# Nanobody substitutions against a DUF7344 domain-containing protein

Target, a DUF7344 domain-containing protein from Halobacteriales: MERPPASATMDLSLEDALDCLSNKRRRHTIDIVDASDEPLSLSAVAERVAARQYDVDRDAVTGKQRKAVYTGLYQAHMGKLTAVDAVAFDERAKVLEPAENTAGLAHTLRWLRTQFSGGQRERPRP

Starting nanobody (VHH): QVQLVESGGGSVQAGGSLRLSCAASGSDKKTLKMGWYRQAPGKQRELVAAISSYGYAKYADFVKGRFTISRDNAKNTVYLQMNSLKPEDTAVYYCKAYIYYYSSGSSFDEYWGQGTQVTVSS

In silico complex, binder last:
């Protein structure tokens, strides 16, 4: 499935975008949600973020790692992500979906990573 | 249980327009991502457009701005406005929805409609 290019200007200040993108777990969350063809539970996102943060296969993510990422996403990051429409989060179902700025932020991230030598290690694939 | 009820299909001349609708019946649920897929004879079913519960839309490349997906969350209904139709758009169009039932305590599941025929003649 192909997505349209992220060509529209986001209704989001540069300061708010940079604040949102300043944290690795938030960046990974945006990439994961943007790439997914279906809604994602917070547990599924936490596992995938943990795999990327600890540079292991999803099967190798420990319960402790997953729980730490889950708790951090829920308590520290979901508010920031939803406030700038980087993702949509249903509190009752604990489900994430793309929101207005998901694609634009993901596109911005992919471009930004090409401008820095360290950015390549965050990329899940080219 | 849940039924996805499609309408709006039919026959039109090339360059014409159709508006497809799909309503998700049932209560005590949240309708998540909804979308439209199509299948032409001898081909695999392919995505046309999808829209999240929060209004984020994605389109297949072949749409090229000709179709617009939208939804009315109060009615659990998704729409596909199809303009500038081409003979290549001839297919059965299927509605798909991901639905979470609050009473189930389980994860969401996917549901499909029965399909509606769209035929575009030269």
């Amino acid at each position: 499935m192909e997505r349209p290019p992220a060509s529209a200007t986001m209704d989001l200040s540069l300061e708010d975008a940079l604040d949102c993108l300043s944290n690795k777990r938030r960046r990974h969350t945006i990439d994961i949600v943007d790439a997914s063809d279906e809604p994602l539970s917070l547990s599924a996102v936490a596992e995938r973020v943990a795999a990327r943060q600890y540079d292991v296969d999803r099967d190798a993510v420990t319960g402790k790692q997953r729980k730490a990422v889950y708790t951090g996403l829920y308590q520290a990051h979901m508010g920031k992500l939803t406030a700038v429409d980087a993702v949509a989060f249903d509190e009752r179902a604990k489900v994430l979906e793309p929101a207005e700025n998901t694609a634009g932020l993901a596109h911005t991230l992919r471009w930004l990573r090409t401008q820095f030598s360290g950015g390549q290690r965050e990329r899940p694939r080219p | 249980q849940v039924q996805l009820v499609e309408s709006g299909g039919g026959s039109v001349q090339a360059g014409g327009s159709l508006r497809l609708s799909c309503a998700a019946s049932g209560s005590d649920k949240k309708t998540l991502k909804m979308g439209w897929y199509r299948q032409a004879p001898g081909k695999q079913r392919e995505l046309v457009a999808a829209i999240s519960s929060y209004g984020y839309a994605k389109y297949a490349d072949f749409v090229k701005g000709r179709f617009t997906i939208s939804r009315d969350n109060a009615k659990n209904t998704v729409y596909l406005q199809m303009n500038s139709l081409k003979p290549e758009d001839t297919a059965v169009y299927y509605c798909k929805a991901y639905i979470y039932y609050y009473s189930s305590g389980s994860s969401f599941d996917e549901y499909w409609g029965q399909g509606t025929q769209v035929t575009v003649s030269s």

The site comprised two stretches of the target. One ran from helical D34 and A35 into an acidic loop containing D37, E38 and P39. The other spanned A88 to E100, with strand residues D90, V95 and E97 and loop residues R92, A93 and P98. The binder's CDR1 reached both stretches, CDR2 lay mainly around target E97 and P98, and CDR3 covered target P39 and R92 to V95. Numbering is sequential along each chain and follows no antibody scheme.

All structures and binding effects here were computed, not measured, with each verdict reflecting how a predicted interface was scored. Every round modified the template, meaning the best design up to that point, and was compared with it.

## Round 1: L32G, S52Y, Y54I and Y98D

Together, L32G, S52Y, Y54I and Y98D were expected to hurt binding, and the template was kept. The variant could not be placed reliably. In CDR1, L32 had rested on target P39, V95 and E97. In CDR2, S52 had hydrogen-bonded to the target P98 backbone and Y54 had covered A88, while Y98 in CDR3 lay on target E38 and P39. Lost packing, crowding at position 52 or a carboxylate near E38 could each have contributed.

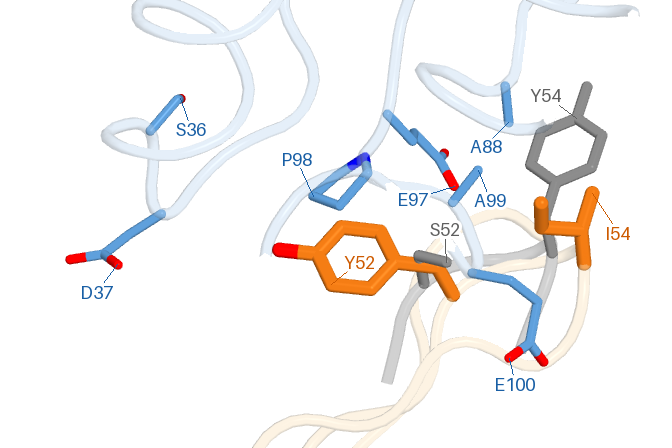
Binder Y54I and S52Y near target A88, E97 and P98, with old side chains gray, new ones orange and target residues blue. Dashes in these pictures mark polar contacts in a single prediction; the discussion ignores those that don't recur across predictions.

## Round 2: Y54F, Y59G and Y100Q

Y54F, Y59G and Y100Q gave weaker predicted binding and were dropped. No dependable pose emerged. The substitutions removed the Y54 hydroxyl, which had probably made the hydrogen bond to the target F89 backbone, and the CDR3 ring that lay on target A93. Y59 in CDR2 had only grazed target R3, so any cost there may have come from glycine loosening the nanobody itself.

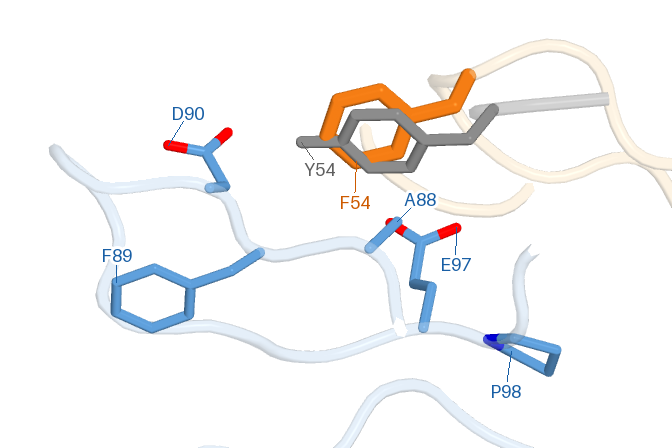
Binder Y54F beside target A88, F89 and D90.

## Round 3: Y56P

Y56P alone was inferior by the score, leaving the template unchanged. The CDR2 tyrosine had lain across target P98, A99 and A103, whereas the proline variant had no well-defined binding position. Proline offers less surface and constrains the backbone, which this version of the interface apparently did not accommodate.

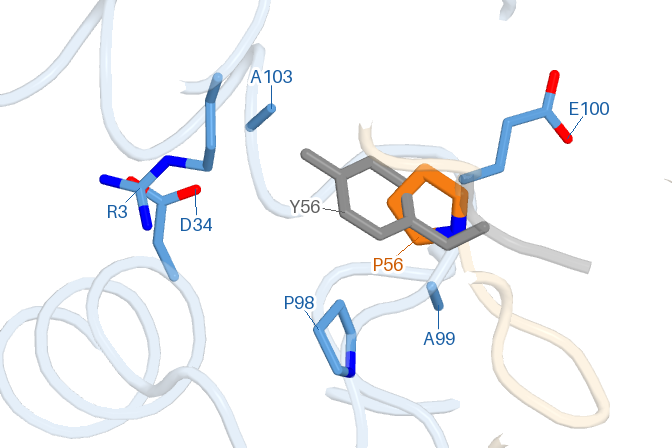
Binder Y56P, overlaid on the earlier design's pose, near target P98, A99 and A103.

## Round 4: K33M

K33M was expected to enhance affinity greatly and became the template. The CDR1 lysine had touched target D37 and P39 and hydrogen-bonded to the D37 backbone, but had formed no salt bridge. Methionine settled against target E38, P39 and P98 while keeping the main-chain hydrogen bond to E97.

Despite the surrounding acids, this spot seemed to suit a nonpolar side chain, probably because it could cover the proline rings without burying a charge. The gain came even though binder L32 lost contact with target E97, and Y56 with A103.

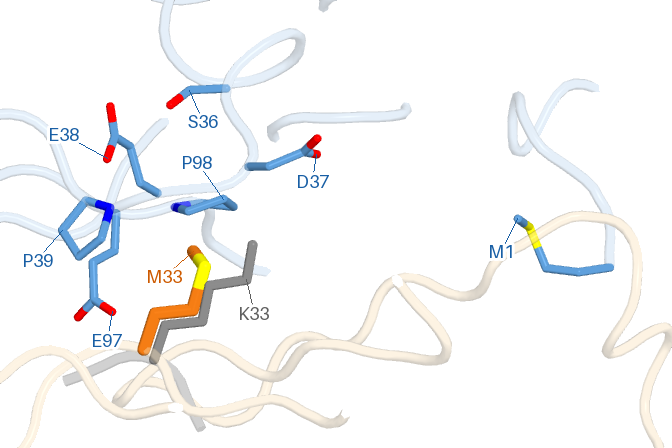
Binder K33M among target D37, E38, P39, E97 and P98.

## Round 5: L32I

L32I left predicted binding essentially unchanged and was not adopted. Isoleucine covered target P39 and V95 as leucine had, and also reached E97. Binder Y54 gained contact with target E97, and F108 with S41, without evident benefit. Either branched isomer appeared adequate for this nonpolar patch.

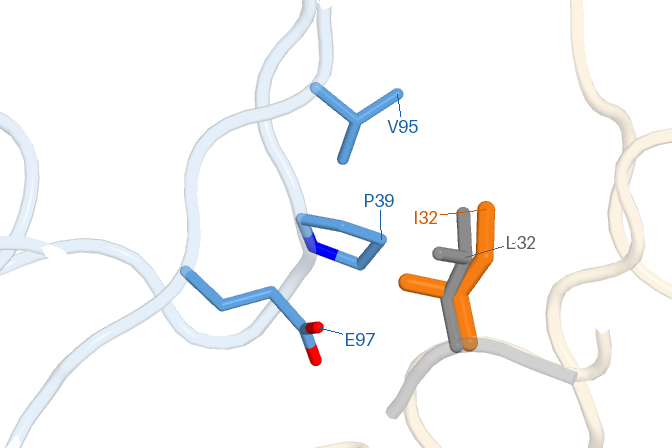
Binder L32I against target P39, V95 and E97.

## Round 6: K30S, Y100K and S103G

The combination of K30S, Y100K and S103G was computed to be neutral, so the template stood. Serine gave up the CDR1 salt bridge to target D90, while K100 in CDR3 formed one with the same aspartate in place of tyrosine's packing on A93. One bridge may have compensated for the other, or neither mattered much. Binder position 103 had no persistent target contact in either form.

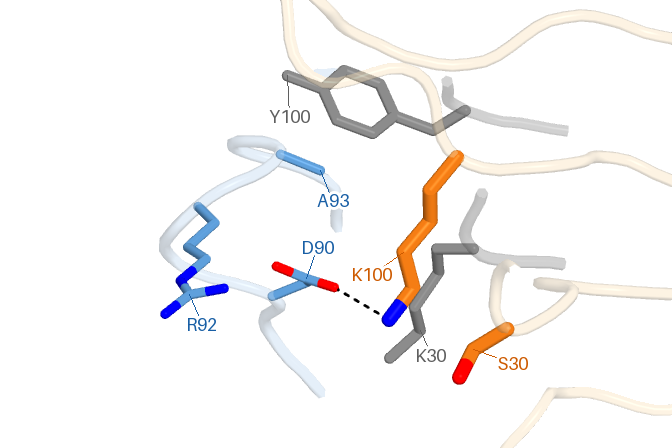
Binder Y100K and K30S near target D90, R92 and A93.

## Round 7: Y98F

Y98F scored about level with the template and was set aside. Phenylalanine kept the packing on target E38 and P39 but lost the hydrogen bond to E38. The hydroxyl therefore seemed dispensable, perhaps because water could satisfy that glutamate equally well.

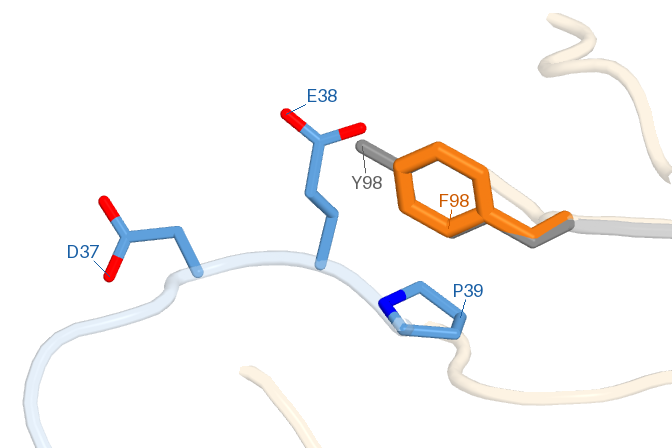
Binder Y98F beside target D37, E38 and P39.

## Round 8: L32H, Y100W and F108Y

Predicted binding was much weaker with L32H, Y100W and F108Y, and the template was retained. Histidine left target P39 and V95, instead touching E97 and hydrogen-bonding to D90. W100 extended from target A93 onto R92, while Y108 in CDR3 kept target P39 and V95 but lost L40. Removing leucine from the nonpolar patch was a plausible cause, although none of the substitutions was isolated.

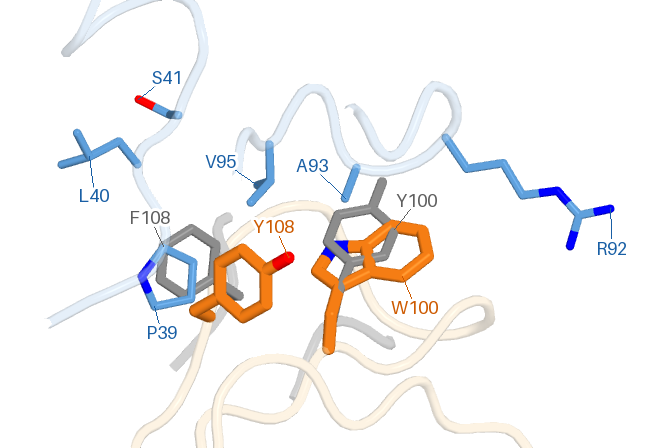
Binder F108Y and Y100W with target P39, L40, R92, A93 and V95.

## Round 9: Y54F

On its own, Y54F made little difference to the score and was not carried forward. Both rings rested on target A88, and this template already lacked the hydrogen bond to F89. That made the other substitutions likelier culprits in round 2, though the background had since changed.

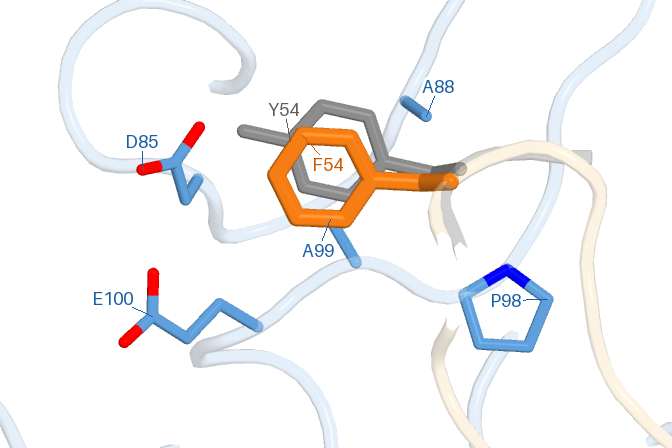
Binder Y54F near target A88, P98 and A99.

## Round 10: M33Y, Y101N and S107G

M33Y, Y101N and S107G were together computed to be favorable, giving a new template. Y33 kept methionine's contacts, added packing on target D37 and E97, and hydrogen-bonded to the S36 backbone. In CDR3, N101 stayed clear of the target, as Y101 had, and G107 only brushed target A93 and V95.

Elsewhere, framework L47 gained contact with target D37, and the salt bridge between binder K30 and target D90 disappeared. The broader coverage by Y33 was the most visible explanation, but the CDR3 changes could have helped by reshaping their loop.

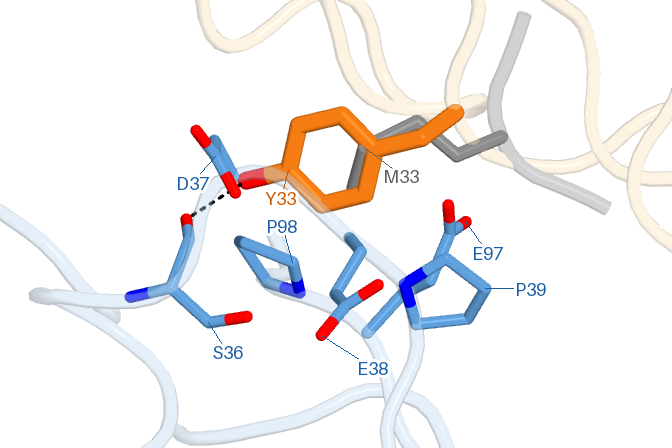
Binder M33Y with target S36 to P39, E97 and P98.

## Round 11: L32N, Y33R and Y102M

L32N, Y33R and Y102M were expected to reduce affinity sharply and were discarded. The model found no convincing arrangement of the complex. Both CDR1 side chains covering target P39 had become strongly polar, and arginine restored a charge at position 33. Y102 in CDR3 had hydrogen-bonded to target D90 and lain against R92 and A93, so losing its ring may have added to the cost.

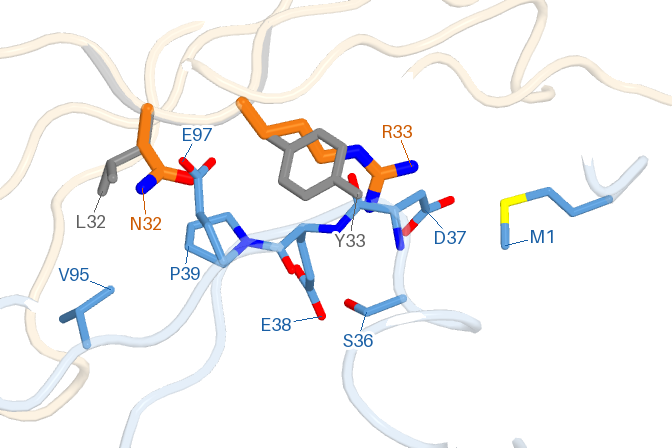
Binder Y33R and L32N, overlaid on the earlier design's pose, near target D37, P39, V95 and E97.

## Round 12: L32V, S53K and Y56W

The variant carrying L32V, S53K and Y56W was far inferior by the score and did not replace the template. The shorter valine no longer reached target V95. S53 in CDR2 had hydrogen-bonded to target E97 through both backbone and side chain, whereas lysine hardly met it despite the complementary charge. W56 shifted from target P98 and A103 to A99 and E100, losing tyrosine's hydrogen bond to D34.

Binder Y33 also lost its hydrogen bonds to target S36 and E97. New bonds from binder K58 and Y100 apparently could not offset this disruption.

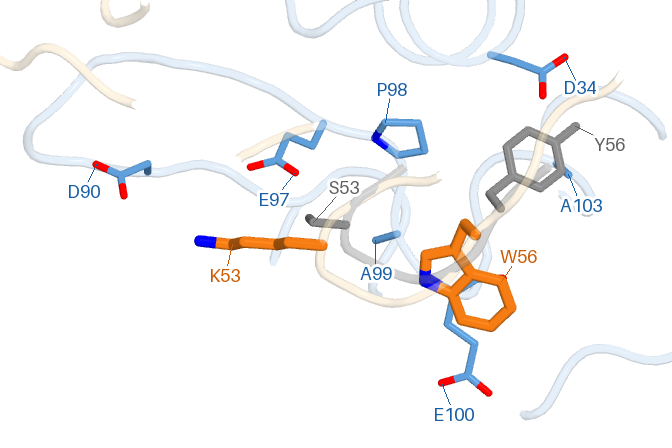
Binder Y56W and S53K around target D34, E97, P98, A99 and E100.

## Round 13: L32I, Y56S, Y102G and S106M

L32I, Y56S, Y102G and S106M were computed to be strongly unfavorable, and the template held. The binding pose was left uncertain. L32I had been harmless in round 5, and S106 in CDR3 had only skimmed the target. Suspicion therefore fell on removing two tyrosine rings, one from target P98 and A103 and the other from R92 and A93, though a bulkier residue at 106 could also have interfered.

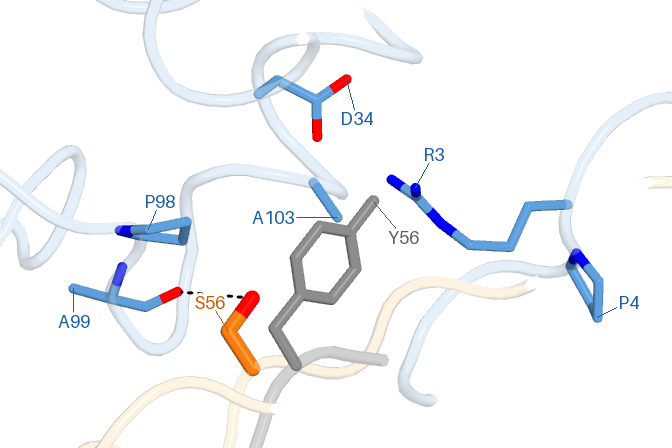
Binder Y56S near target D34, P98, A99 and A103.

## Round 14: Y33L, Y56P, Y100P and F108Y

With Y33L, Y56P, Y100P and F108Y, predicted binding was stronger, and this variant became the template. Leucine covered target D37, E38 and P39 and preserved the main-chain bond to E97. P56 sat on target P98 and A99, while neighboring binder S52 regained its hydrogen bond to the P98 backbone. Y108 added a hydrogen bond to the target P39 backbone and kept the ring packing. P100 largely withdrew from target D90, A93 and V95.

The prolines may have stiffened their loops usefully, but the contacts did not single out a cause. Y56P had been unfavorable alone in round 3, and F108Y had been part of the round 8 loss, suggesting that context mattered.

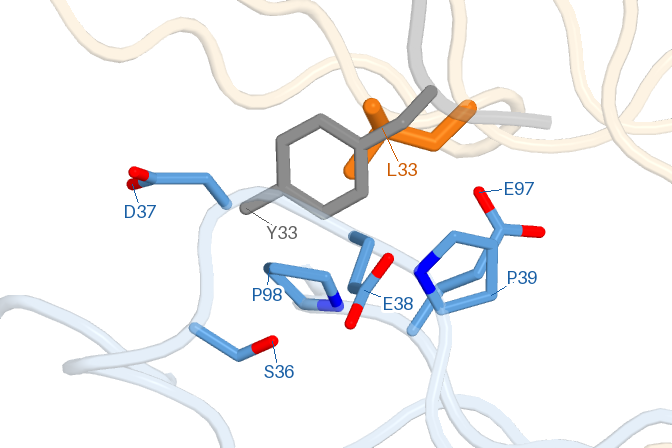
Binder Y33L with target D37, E38, P39 and E97.

## Round 15: S53E, Y102F and S106D

S53E, Y102F and S106D were expected to hurt binding severely and were not kept. E53 retained the main-chain bond to target E97 but replaced serine's side-chain hydrogen bond with a nearby negative charge. Binder L33 also lost contact with target D37 and E38. F102 still lay on target R92 and A93, and D106 remained peripheral, making repulsion at position 53 the likeliest explanation.

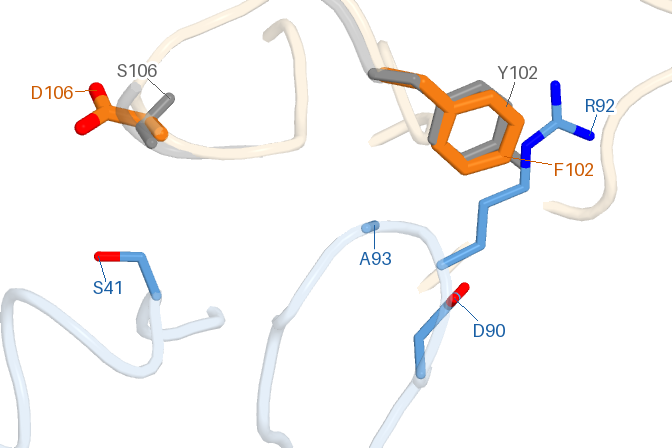
Binder Y102F and S106D near target S41, D90, R92 and A93.

## Round 16: L33Q, Y98H, Y102L and G105H

L33Q, Y98H, Y102L and G105H were expected to reduce affinity, so the template stayed. Glutamine hydrogen-bonded to the target D37 backbone, as the original lysine had, but packed only against P39. H98 lost target E38, L102 lost R92, and H105 in CDR3 scarcely met S41. Binder L32 and L47 also slipped off target P39 and D37, respectively. The new hydrogen bond seemed a poor exchange for so much packing.

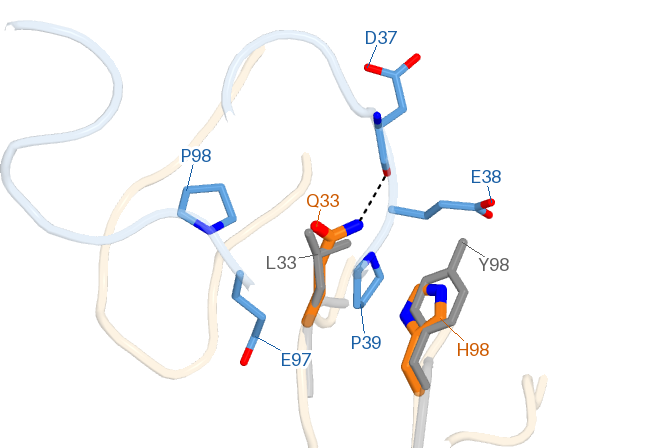
Binder L33Q and Y98H beside target D37, E38, P39 and E97.

## The resulting design

The best design came from round 14 and differed from the start by K33L, Y56P, Y100P, Y101N, S107G and F108Y. It was far superior by the score and had a confidently modelled interface.

Final nanobody: QVQLVESGGGSVQAGGSLRLSCAASGSDKKTLLMGWYRQAPGKQRELVAAISSYGPAKYADFVKGRFTISRDNAKNTVYLQMNSLKPEDTAVYYCKAYIPNYSSGSGYDEYWGQGTQVTVSS

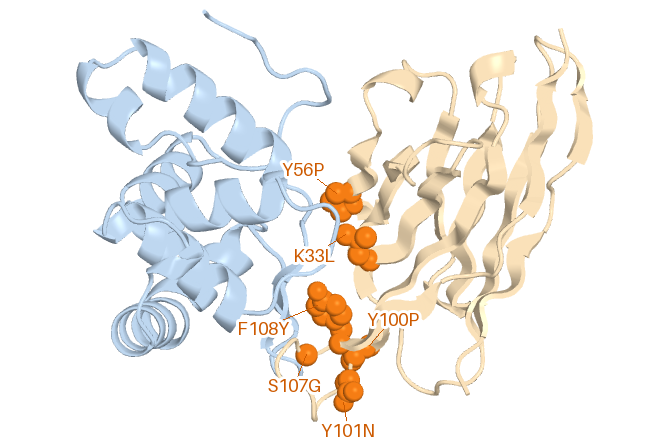
The whole final complex, with the target pale blue, the binder pale orange and side chains that differ from the start shown as orange spheres.

## What the predictions favored

The predictions favored nonpolar coverage of target P39 and its neighbors by binder positions 32, 33, 98 and 108. The clearest evidence came at 33, where methionine alone brought a large computed gain, and tyrosine and leucine appeared in later improvements. Leucine or isoleucine suited 32, and tyrosine or phenylalanine suited 98. Tyrosine at 108 could also bond to the target backbone.

Target E97 and P98 formed a second anchor, held by the binder backbone at 33 and 53 and by small hydroxyl side chains at 52 and 53. Around these, the favored design had an aromatic ring at 54 on target A88, Y102 on target R92 and A93, and K58 pairing with target D37. Proline at 56 was accepted only alongside other changes, while the K30 salt bridge appeared dispensable.

The predictions argued against charged or amide side chains at 33, small or polar residues at 32, long charged residues at 53 and loss of the ring at 102, although most of that evidence came from combined substitutions. On this acidic target, they favored close packing and short hydrogen bonds over simply adding positive charge.